Scientist: The target is an iron (metal) dependent repressor of the DtxR family, from Pseudobutyrivibrio.

Target sequence: MNKASEDYIKNIYILKQDKAHLHSVDLAKELGLSRASVSRAMSNLRKDNIIVMKEDGEIEFTIKGQKIAEVIIDKYVTLTGFLQDVAGVDEETAKEDACKIEHYISDDTYAGIKQFIIAHPEL

Starting nanobody, numbered sequentially along the chain: QVQLVESGGGLVQPGGSLRLSCAASRSLFIFYAMGWYRQAPGKERESVASHKGGGNTEYADSVKGRFTISRDNAKNTVYLQMNSLKPEDTAVYYCTTEGYFGLRPSWGQGTQVTVSS

Co-folded model of the target and the binder:
Amino acid sequence: MNKASEDYIKNIYILKQDKAHLHSVDLAKELGLSRASVSRAMSNLRKDNIIVMKEDGEIEFTIKGQKIAEVIIDKYVTLTGFLQDVAGVDEETAKEDACKIEHYISDDTYAGIKQFIIAHPEL
Amino acid sequence: QVQLVESGGGLVQPGGSLRLSCAASRSLFIFYAMGWYRQAPGKERESVASHKGGGNTEYADSVKGRFTISRDNAKNTVYLQMNSLKPEDTAVYYCTTEGYFGLRPSWGQGTQVTVSS
């Protein structure tokens, strides 16, 4: 799955924490993106069975999509905290850097980072 | 590591109400399962309420119908509304990020709730 698709999935998940009913127009508004770009991305996620869209444009995760979103969010939150605690950068810098690296690190590298965090509660 | 600060505890009469607040130091706390635990003197710490991402909530049987957990993600805050308080609710109440995604839970310092005539 490419970076752009993962970023859309991440942002859908984030916005759904605050909105009972998330529509594609809300996504375009919140991300500052064109309606055409969002529509294309939603069509691709729908084809991949990650989301369903109701007739009114409301977005819901499939069971598959929910699992993928949770993995993406887990990496984002974990890497952000790791960068804050270990590199000592502020939260906004850590978020930006986590977004840059979370799509490219291997699963084994991520698992190693997670195990390190668990083993070092003093962080 | 996220820091949690509880407030809103105090002394209240039976049947009264209190609202506890827990402010988090990190904006990504909205993805953690947040919970309230309590510990009465000489007793084990017990779960009271849990708010998982996506709006799912769980409550201990002893508080169902009386306590409500909620959160305001814009303020990085989770709340525990406590109604119809009983002397048995007397405890130190702790806010926690329950170890979602394998992360170690963080705990606040606690806020005392005392229900007494």

Colleague: Every structure and every effect on binding here is computed rather than measured.

Scientist: What happens when the binder's arginine 26 goes to threonine, tyrosine 100 to glutamate and phenylalanine 101 to isoleucine?

Colleague: Together they are predicted to stabilize the complex, and this variant becomes the current lead. In the binder's CDR1 loop, position 26 trades a salt bridge with target Asp85 for a hydrogen bond to target Glu91. In CDR3, Phe101 lies against the target's acidic Glu70 and Asp74, whereas Ile101 meets its Ile73 and Val77, plausibly a better hydrophobic match. Binder Glu100 only grazes the target. No one substitution can take the credit.

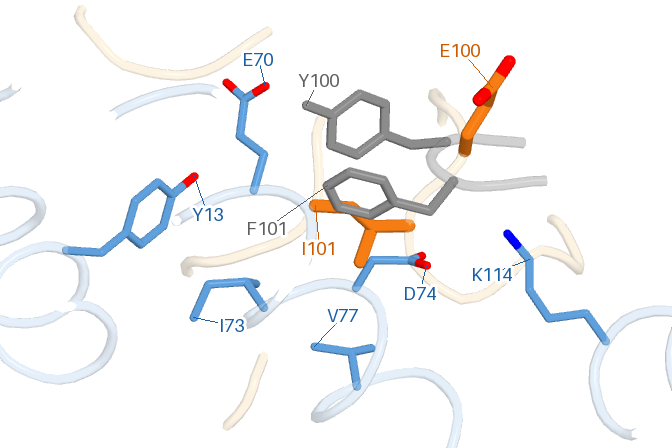
Phenylalanine 101 to isoleucine and tyrosine 100 to glutamate, with old side chains gray, new ones orange, and target residues including Ile73, Asp74 and Val77 blue. Dashes in these pictures mark polar contacts in a single prediction; a bond that most other predictions lack is treated as absent in the text.

Scientist: How about phenylalanine 31 to leucine with arginine 104 to tryptophan?

Colleague: Predicted stability is about the same, so the current lead stays. In CDR1, Leu31 keeps the ring's target partners: Tyr13, Ile14, Ile73, Tyr76 and Val77. In CDR3, Trp104 loses arginine's hydrogen bonds to the target backbone at Ile117 and Leu123. Gains elsewhere, including a backbone hydrogen bond from binder Gly102 to target Asp74, may compensate.

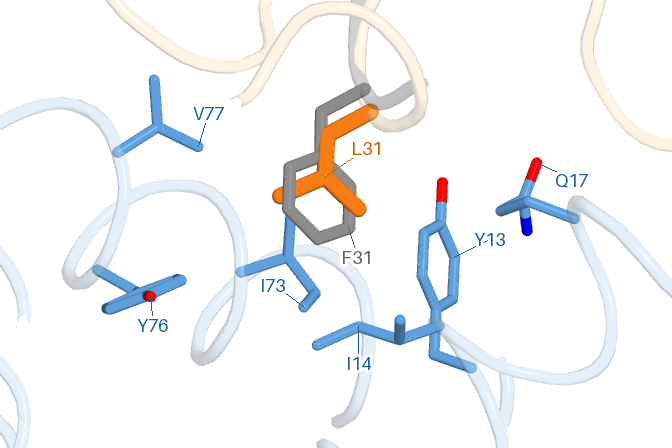
Phenylalanine 31 to leucine among target Tyr13, Ile14, Ile73, Tyr76 and Val77.

Scientist: And glutamate 100 to tyrosine plus glycine 102 to tyrosine?

Colleague: The modelled complex is about as stable as before, and neither is kept. Binder position 100 skims the target's acidic surface with either side chain. Binder Gly102 only brushes the target, and Tyr102 finds no lasting partner, so the added rings seem to contribute little.

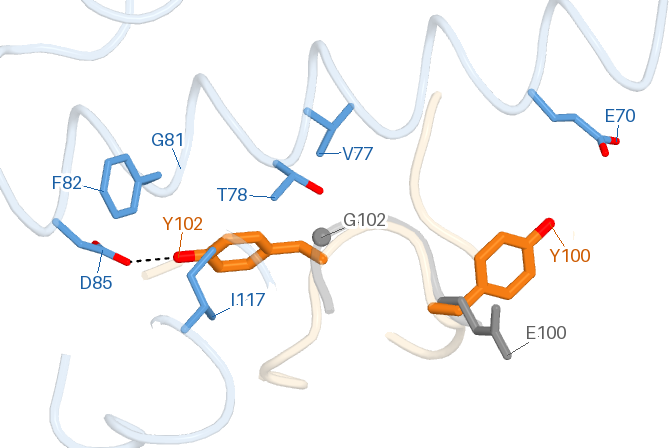
Glycine 102 to tyrosine and glutamate 100 to tyrosine, with target Glu70, Val77, Thr78 and Phe82.

Scientist: What does leucine 103 to proline do?

Colleague: It is predicted to stabilize the complex and joins the current lead. This CDR3 residue touches target Thr78, Lys114 and Ile117 before and after. The gains are next door: binder Ile101 now rests against target Asp74, and the backbone of binder Gly102 hydrogen-bonds to that aspartate. Proline restricts backbone rotation, so it may hold the loop in a shape that suits this surface.

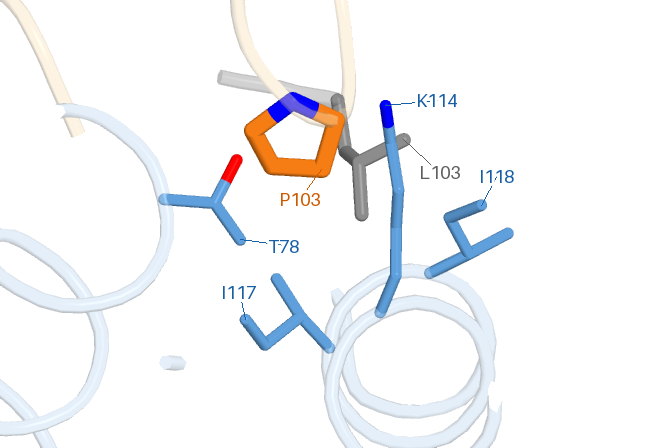
Leucine 103 to proline beside target Thr78, Lys114, Ile117 and Ile118.

Scientist: Suppose we change isoleucine 30 to leucine, phenylalanine 31 to tryptophan and glutamate 100 to arginine.

Colleague: That is predicted to destabilize the complex greatly. In the current lead, Ile30 touches target Gln17 and Phe31 occupies the hydrophobic patch around target Tyr13 and Ile73. The variant cannot be placed reliably on the target, so there are no new contacts to explain the result. Tryptophan might be too bulky, but that is a guess.

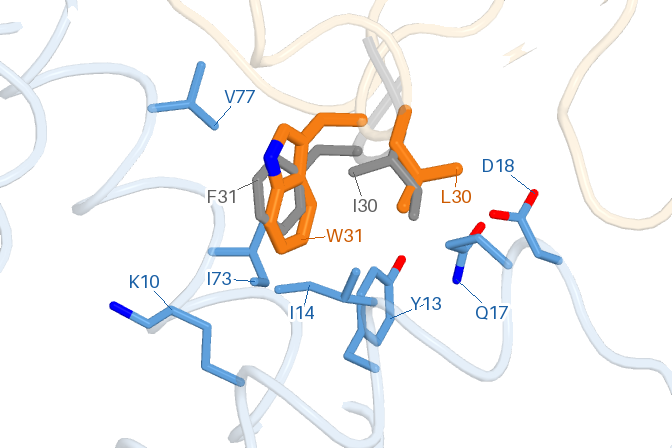
Phenylalanine 31 to tryptophan and isoleucine 30 to leucine, with target Tyr13, Ile14, Gln17 and Ile73.

Scientist: What about threonine 26 to proline?

Colleague: Strong destabilization is predicted. Proline has no hydroxyl to offer target Glu91, and the binder shifts position. Its neighboring Ser27 loses a backbone hydrogen bond to target Glu91 and a hydrogen bond to target Lys95, suggesting that the substitution disrupts a small polar network.

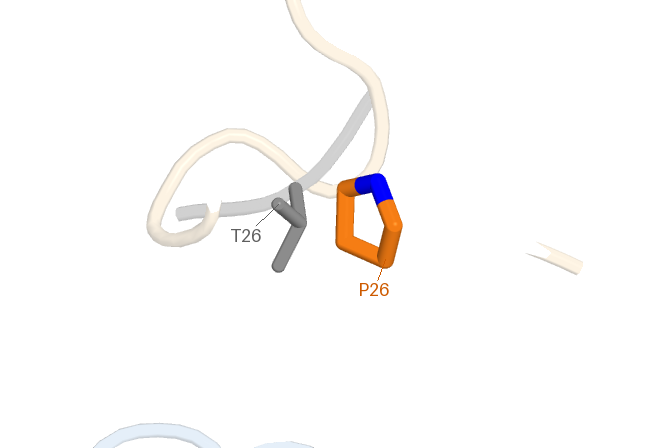
Threonine 26 to proline, with the old binder superimposed on the new pose.

Scientist: And isoleucine 30 to tyrosine with arginine 104 to tyrosine?

Colleague: This pair is predicted to destabilize the complex. Binder position 30 moves its contact from target Gln17 to Ile14, while position 104 exchanges a hydrogen bond to the target's Ile117 backbone for packing against its Ile118. Binder Tyr32 also leaves target Val77. The new packing apparently does not repay those losses.

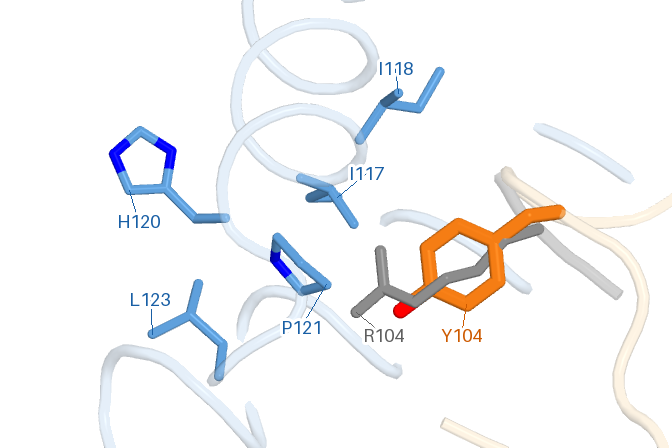
Arginine 104 to tyrosine near target Ile117, Ile118, His120, Pro121 and Leu123.

Scientist: How do isoleucine 101 to asparagine and proline 103 to glutamate fare?

Colleague: They are predicted to destabilize the complex severely. Binder Ile101 covers target Glu70, Ile73, Asp74 and Val77, but asparagine merely grazes target Lys114. Binder Glu103 gives up proline's packing and brings a negative charge near target Asp74, which loses its hydrogen bond with binder Gly102. Lost hydrophobic contact and charge repulsion could both contribute.

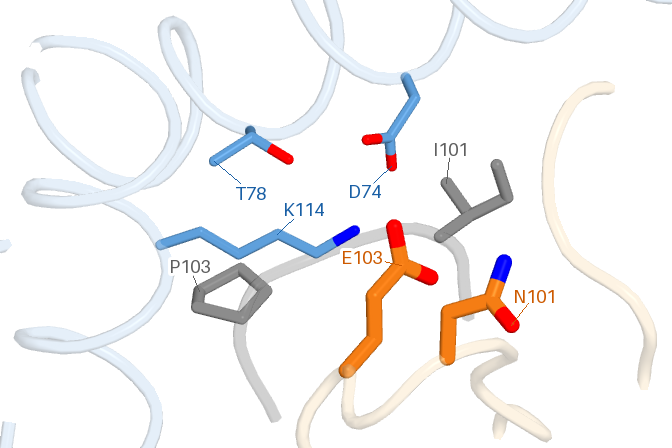
Isoleucine 101 to asparagine and proline 103 to glutamate near target Asp74, Thr78 and Lys114, with the old binder superimposed on the new pose.

Scientist: What follows from tyrosine 32 to serine?

Colleague: On its own, it is predicted to destabilize the complex sharply. Tyr32, in the binder's CDR1, leans on target Val77, and serine is probably too short to do so. The ring might also support the binder's own loops, but the variant has no trustworthy placement that could settle this.

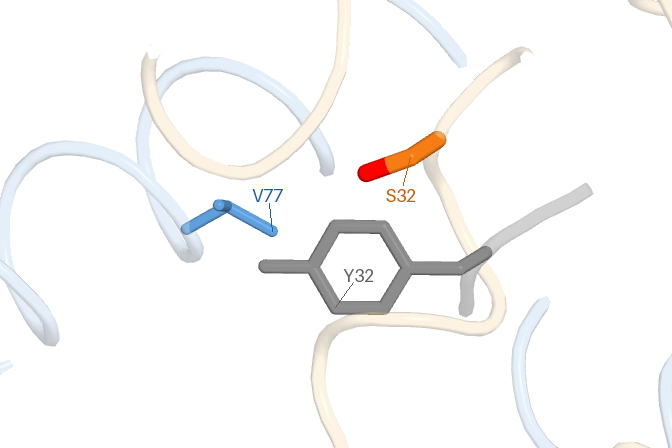
Tyrosine 32 to serine beside target Val77.

Scientist: Take tyrosine 32 to arginine, glycine 54 to phenylalanine and proline 103 to isoleucine together.

Colleague: The prediction is a heavily destabilized complex. The variant replaces two packing residues, binder Tyr32 and Pro103, and adds bulk in CDR2, where Gly54 just brushes target Lys16 and Gln17. Its position on the target is too uncertain for contacts to show which substitution matters.

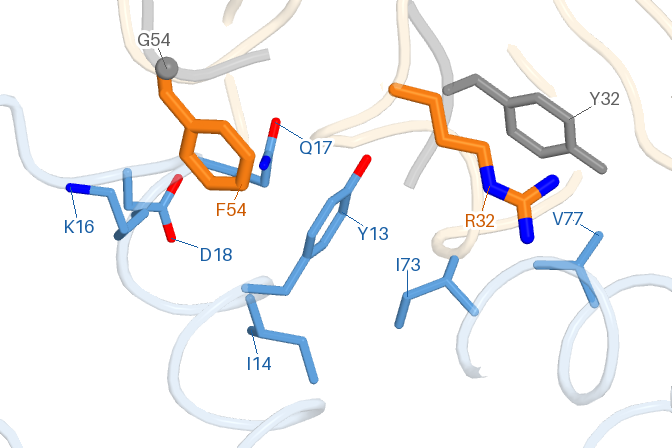
Glycine 54 to phenylalanine and tyrosine 32 to arginine, overlaid on the earlier design's pose, with target Lys16, Gln17 and Val77.

Scientist: What about threonine 26 to tyrosine?

Colleague: It is predicted to destabilize the complex. Tyrosine carries a hydroxyl too, but much farther from the backbone, and it finds no steady partner. Target Glu91 loses its hydrogen bonds with binder position 26 and the Ser27 backbone. New backbone bonds from CDR3 to target Lys114 seem insufficient to compensate.

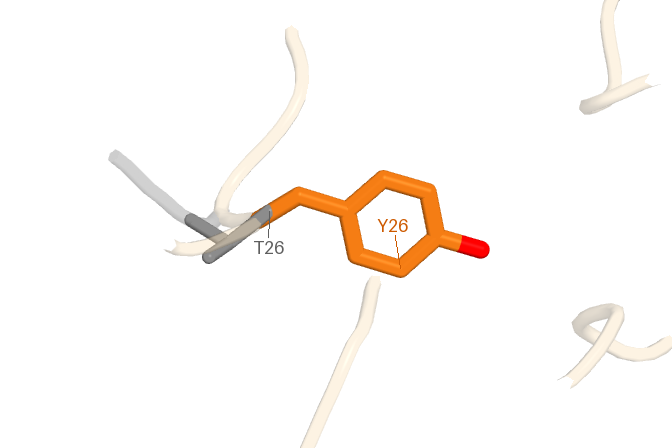
Threonine 26 to tyrosine, with the old binder superimposed on the new pose.

Scientist: And glycine 102 to leucine?

Colleague: The complex is predicted to be destabilized. Glycine's backbone hydrogen bond to target Asp74 disappears, and leucine only skims target Val77. On either side, binder Ile101 loses target Ile73 and Asp74, and binder Pro103 loses target Thr78. Tyrosine is tolerated at 102 in an earlier pair, before Pro103 and that bond are present, so the preference for glycine may depend on this loop shape.

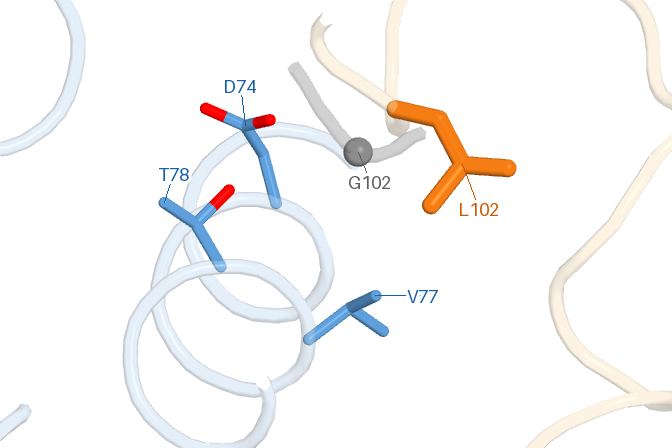
Glycine 102 to leucine near target Asp74, Val77 and Thr78.

Scientist: What if we change threonine 26 to arginine, isoleucine 101 to phenylalanine and proline 103 to leucine?

Colleague: Restoring these starting residues is predicted to destabilize the complex greatly. Binder Arg26 regains its salt bridge with target Asp85 at the expense of the bond to target Glu91. Binder Phe101 misses target Val77, Leu103 misses target Thr78, and Gly102 loses its bond to target Asp74. The salt bridge appears unable to offset all this.

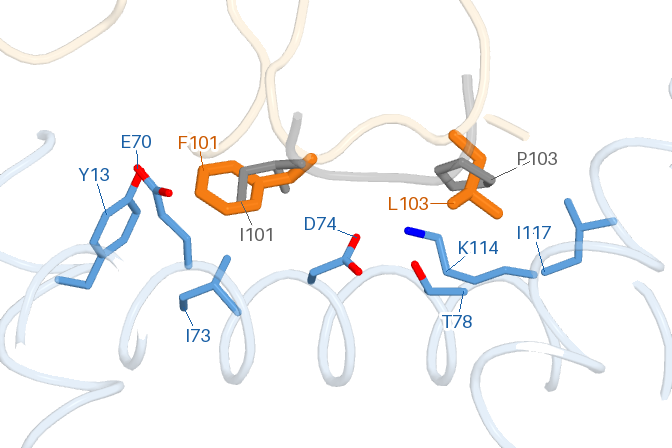
Isoleucine 101 to phenylalanine and proline 103 to leucine, with target Glu70, Ile73, Asp74, Thr78 and Ile117.

Scientist: How about leucine 28 to aspartate with isoleucine 30 to valine?

Colleague: A large destabilization is predicted. In CDR1, Leu28 nestles against target Tyr76, Val77, Thr80 and Lys95. Aspartate forms a salt bridge with that lysine, but abandons the packing and sits near the target's negatively charged Glu91. Binder Val30 keeps target Gln17 and adds Ile14, making position 28 the likelier cause, though it is not tested alone.

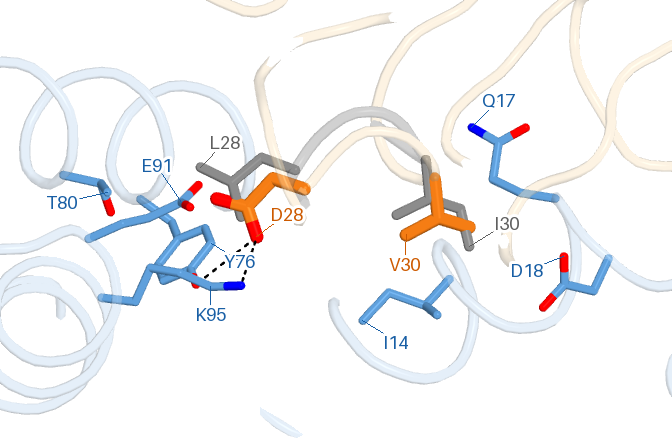
Leucine 28 to aspartate and isoleucine 30 to valine, with target Ile14, Gln17, Tyr76, Glu91 and Lys95.

Scientist: What does isoleucine 30 to glutamate do?

Colleague: It leaves predicted stability essentially unchanged and is not adopted. Isoleucine's packing against target Gln17 gives way to faint contact with target Ile14 and Gln17. That packing seems dispensable, and the position accepts a charge.

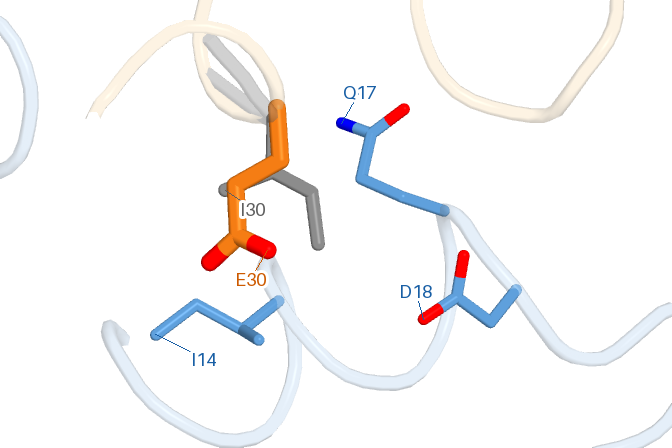
Isoleucine 30 to glutamate near target Ile14, Gln17 and Asp18.

Scientist: And threonine 26 to histidine?

Colleague: Histidine is predicted to destabilize the complex strongly. It hydrogen-bonds to target Gln84 instead of Glu91, while binder Ile30 loses target Gln17. This suggests that the partner matters more than simply having a hydrogen bond, although the contacts do not fully explain so large an effect.

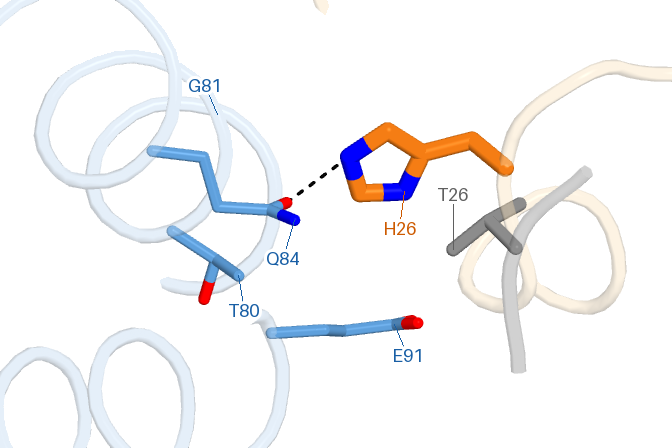
Threonine 26 to histidine with target Thr80, Gly81, Gln84 and Glu91.

Scientist: What about isoleucine 30 to methionine with phenylalanine 31 to valine?

Colleague: This variant is predicted to stabilize the complex greatly and becomes the current lead. The binder's flexible Met30 reaches target Ile14 as well as Gln17. Its Val31 keeps only target Tyr13 and Ile73 of the ring's partners, and its Leu28 loses target Thr80. Meanwhile, framework residue Gln1 gains a hydrogen bond to target Asp85 and packing against target Ile117 and Leu123. A smaller residue at 31 may let the binder settle differently, but the two substitutions cannot be separated.

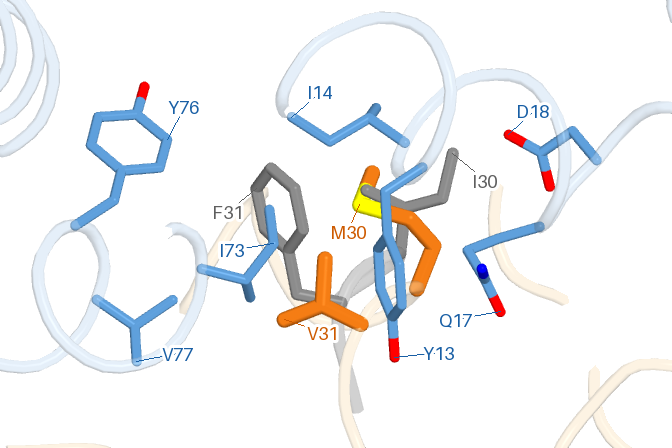
Phenylalanine 31 to valine and isoleucine 30 to methionine, with target Tyr13, Ile14, Gln17 and Ile73.

Scientist: How does threonine 26 to valine fare?

Colleague: It is predicted to destabilize the complex. Valine has nearly threonine's shape, with a methyl in place of the hydroxyl, so the lost hydrogen bond to target Glu91 is a likely cause. Binder Ser27 also loses its backbone bond to that glutamate, though it gains a bond to target Gln84, and binder Gln1 rearranges its contacts.

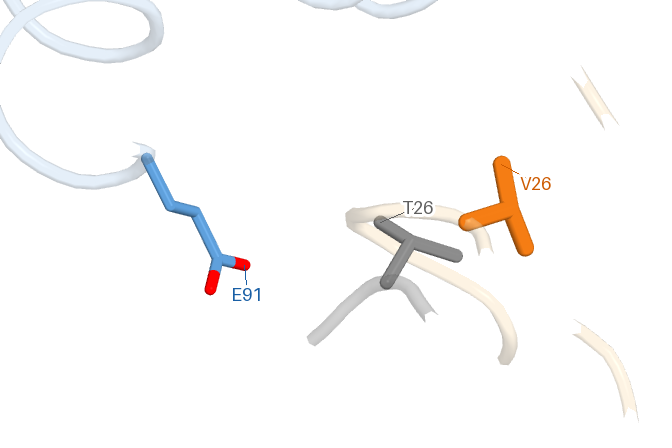
Threonine 26 to valine beside target Glu91.

Scientist: And proline 103 to isoleucine by itself?

Colleague: The predicted effect is a severely destabilized complex. Isoleucine keeps target Thr78 and Ile117 and adds Lys114 and Ile118, yet binder Gln1 loses a hydrogen bond to target Asp85 and its packing against target Ile117 and Leu123. Extra local contact seems to come at the cost of the wider fit.

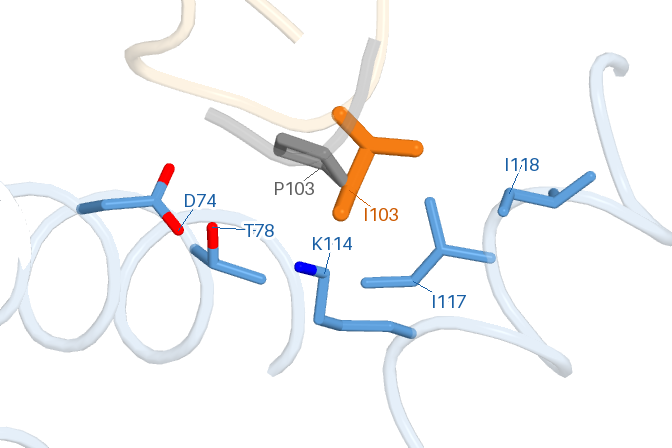
Proline 103 to isoleucine among target Thr78, Lys114, Ile117 and Ile118.

Scientist: Which design is best overall?

Colleague: The current lead, whose complex is confidently modelled and predicted to be far more stable than the starting one. It carries arginine 26 to threonine, isoleucine 30 to methionine, phenylalanine 31 to valine, tyrosine 100 to glutamate, phenylalanine 101 to isoleucine and leucine 103 to proline.

Its sequence: QVQLVESGGGLVQPGGSLRLSCAASTSLFMVYAMGWYRQAPGKERESVASHKGGGNTEYADSVKGRFTISRDNAKNTVYLQMNSLKPEDTAVYYCTTEGEIGPRPSWGQGTQVTVSS

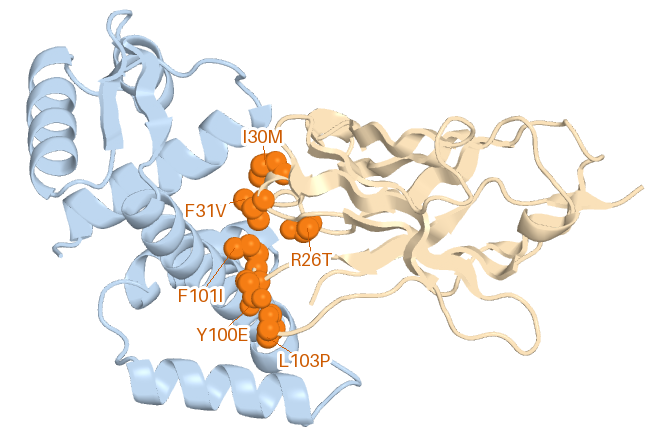
The whole final complex, with the target pale blue, the binder pale orange and side chains that differ from the start as orange spheres.

Scientist: So what does this target want from a binder?

Colleague: The predictions favor hydrophobic side chains from CDR1 and CDR3 on the target's helical face around Tyr13, Ile14, Ile73, Tyr76 and Val77. On the binder, that means leucine at 28, tyrosine at 32, isoleucine at 101, and methionine at 30 paired with a compact valine at 31. Position 30 also tolerates glutamate, and position 100 makes little contact.

Around that patch, they favor specific hydrogen bonds: the short hydroxyl side chains of binder Thr26 and Ser27 to target Glu91, and the backbone of binder Gly102 to target Asp74, with proline following at 103. Binder Gln1 and Arg104 add contacts near the target's C-terminal end, though neither is tested alone.

They disfavor replacing the binder's Thr26 or Pro103, shrinking Tyr32 to serine, or putting leucine at 102 beside the proline. Variants that bring acidic side chains near target Asp74 or Glu91 also fare poorly. An added salt bridge or extra packing is not enough to improve predicted stability when the surrounding contacts are lost.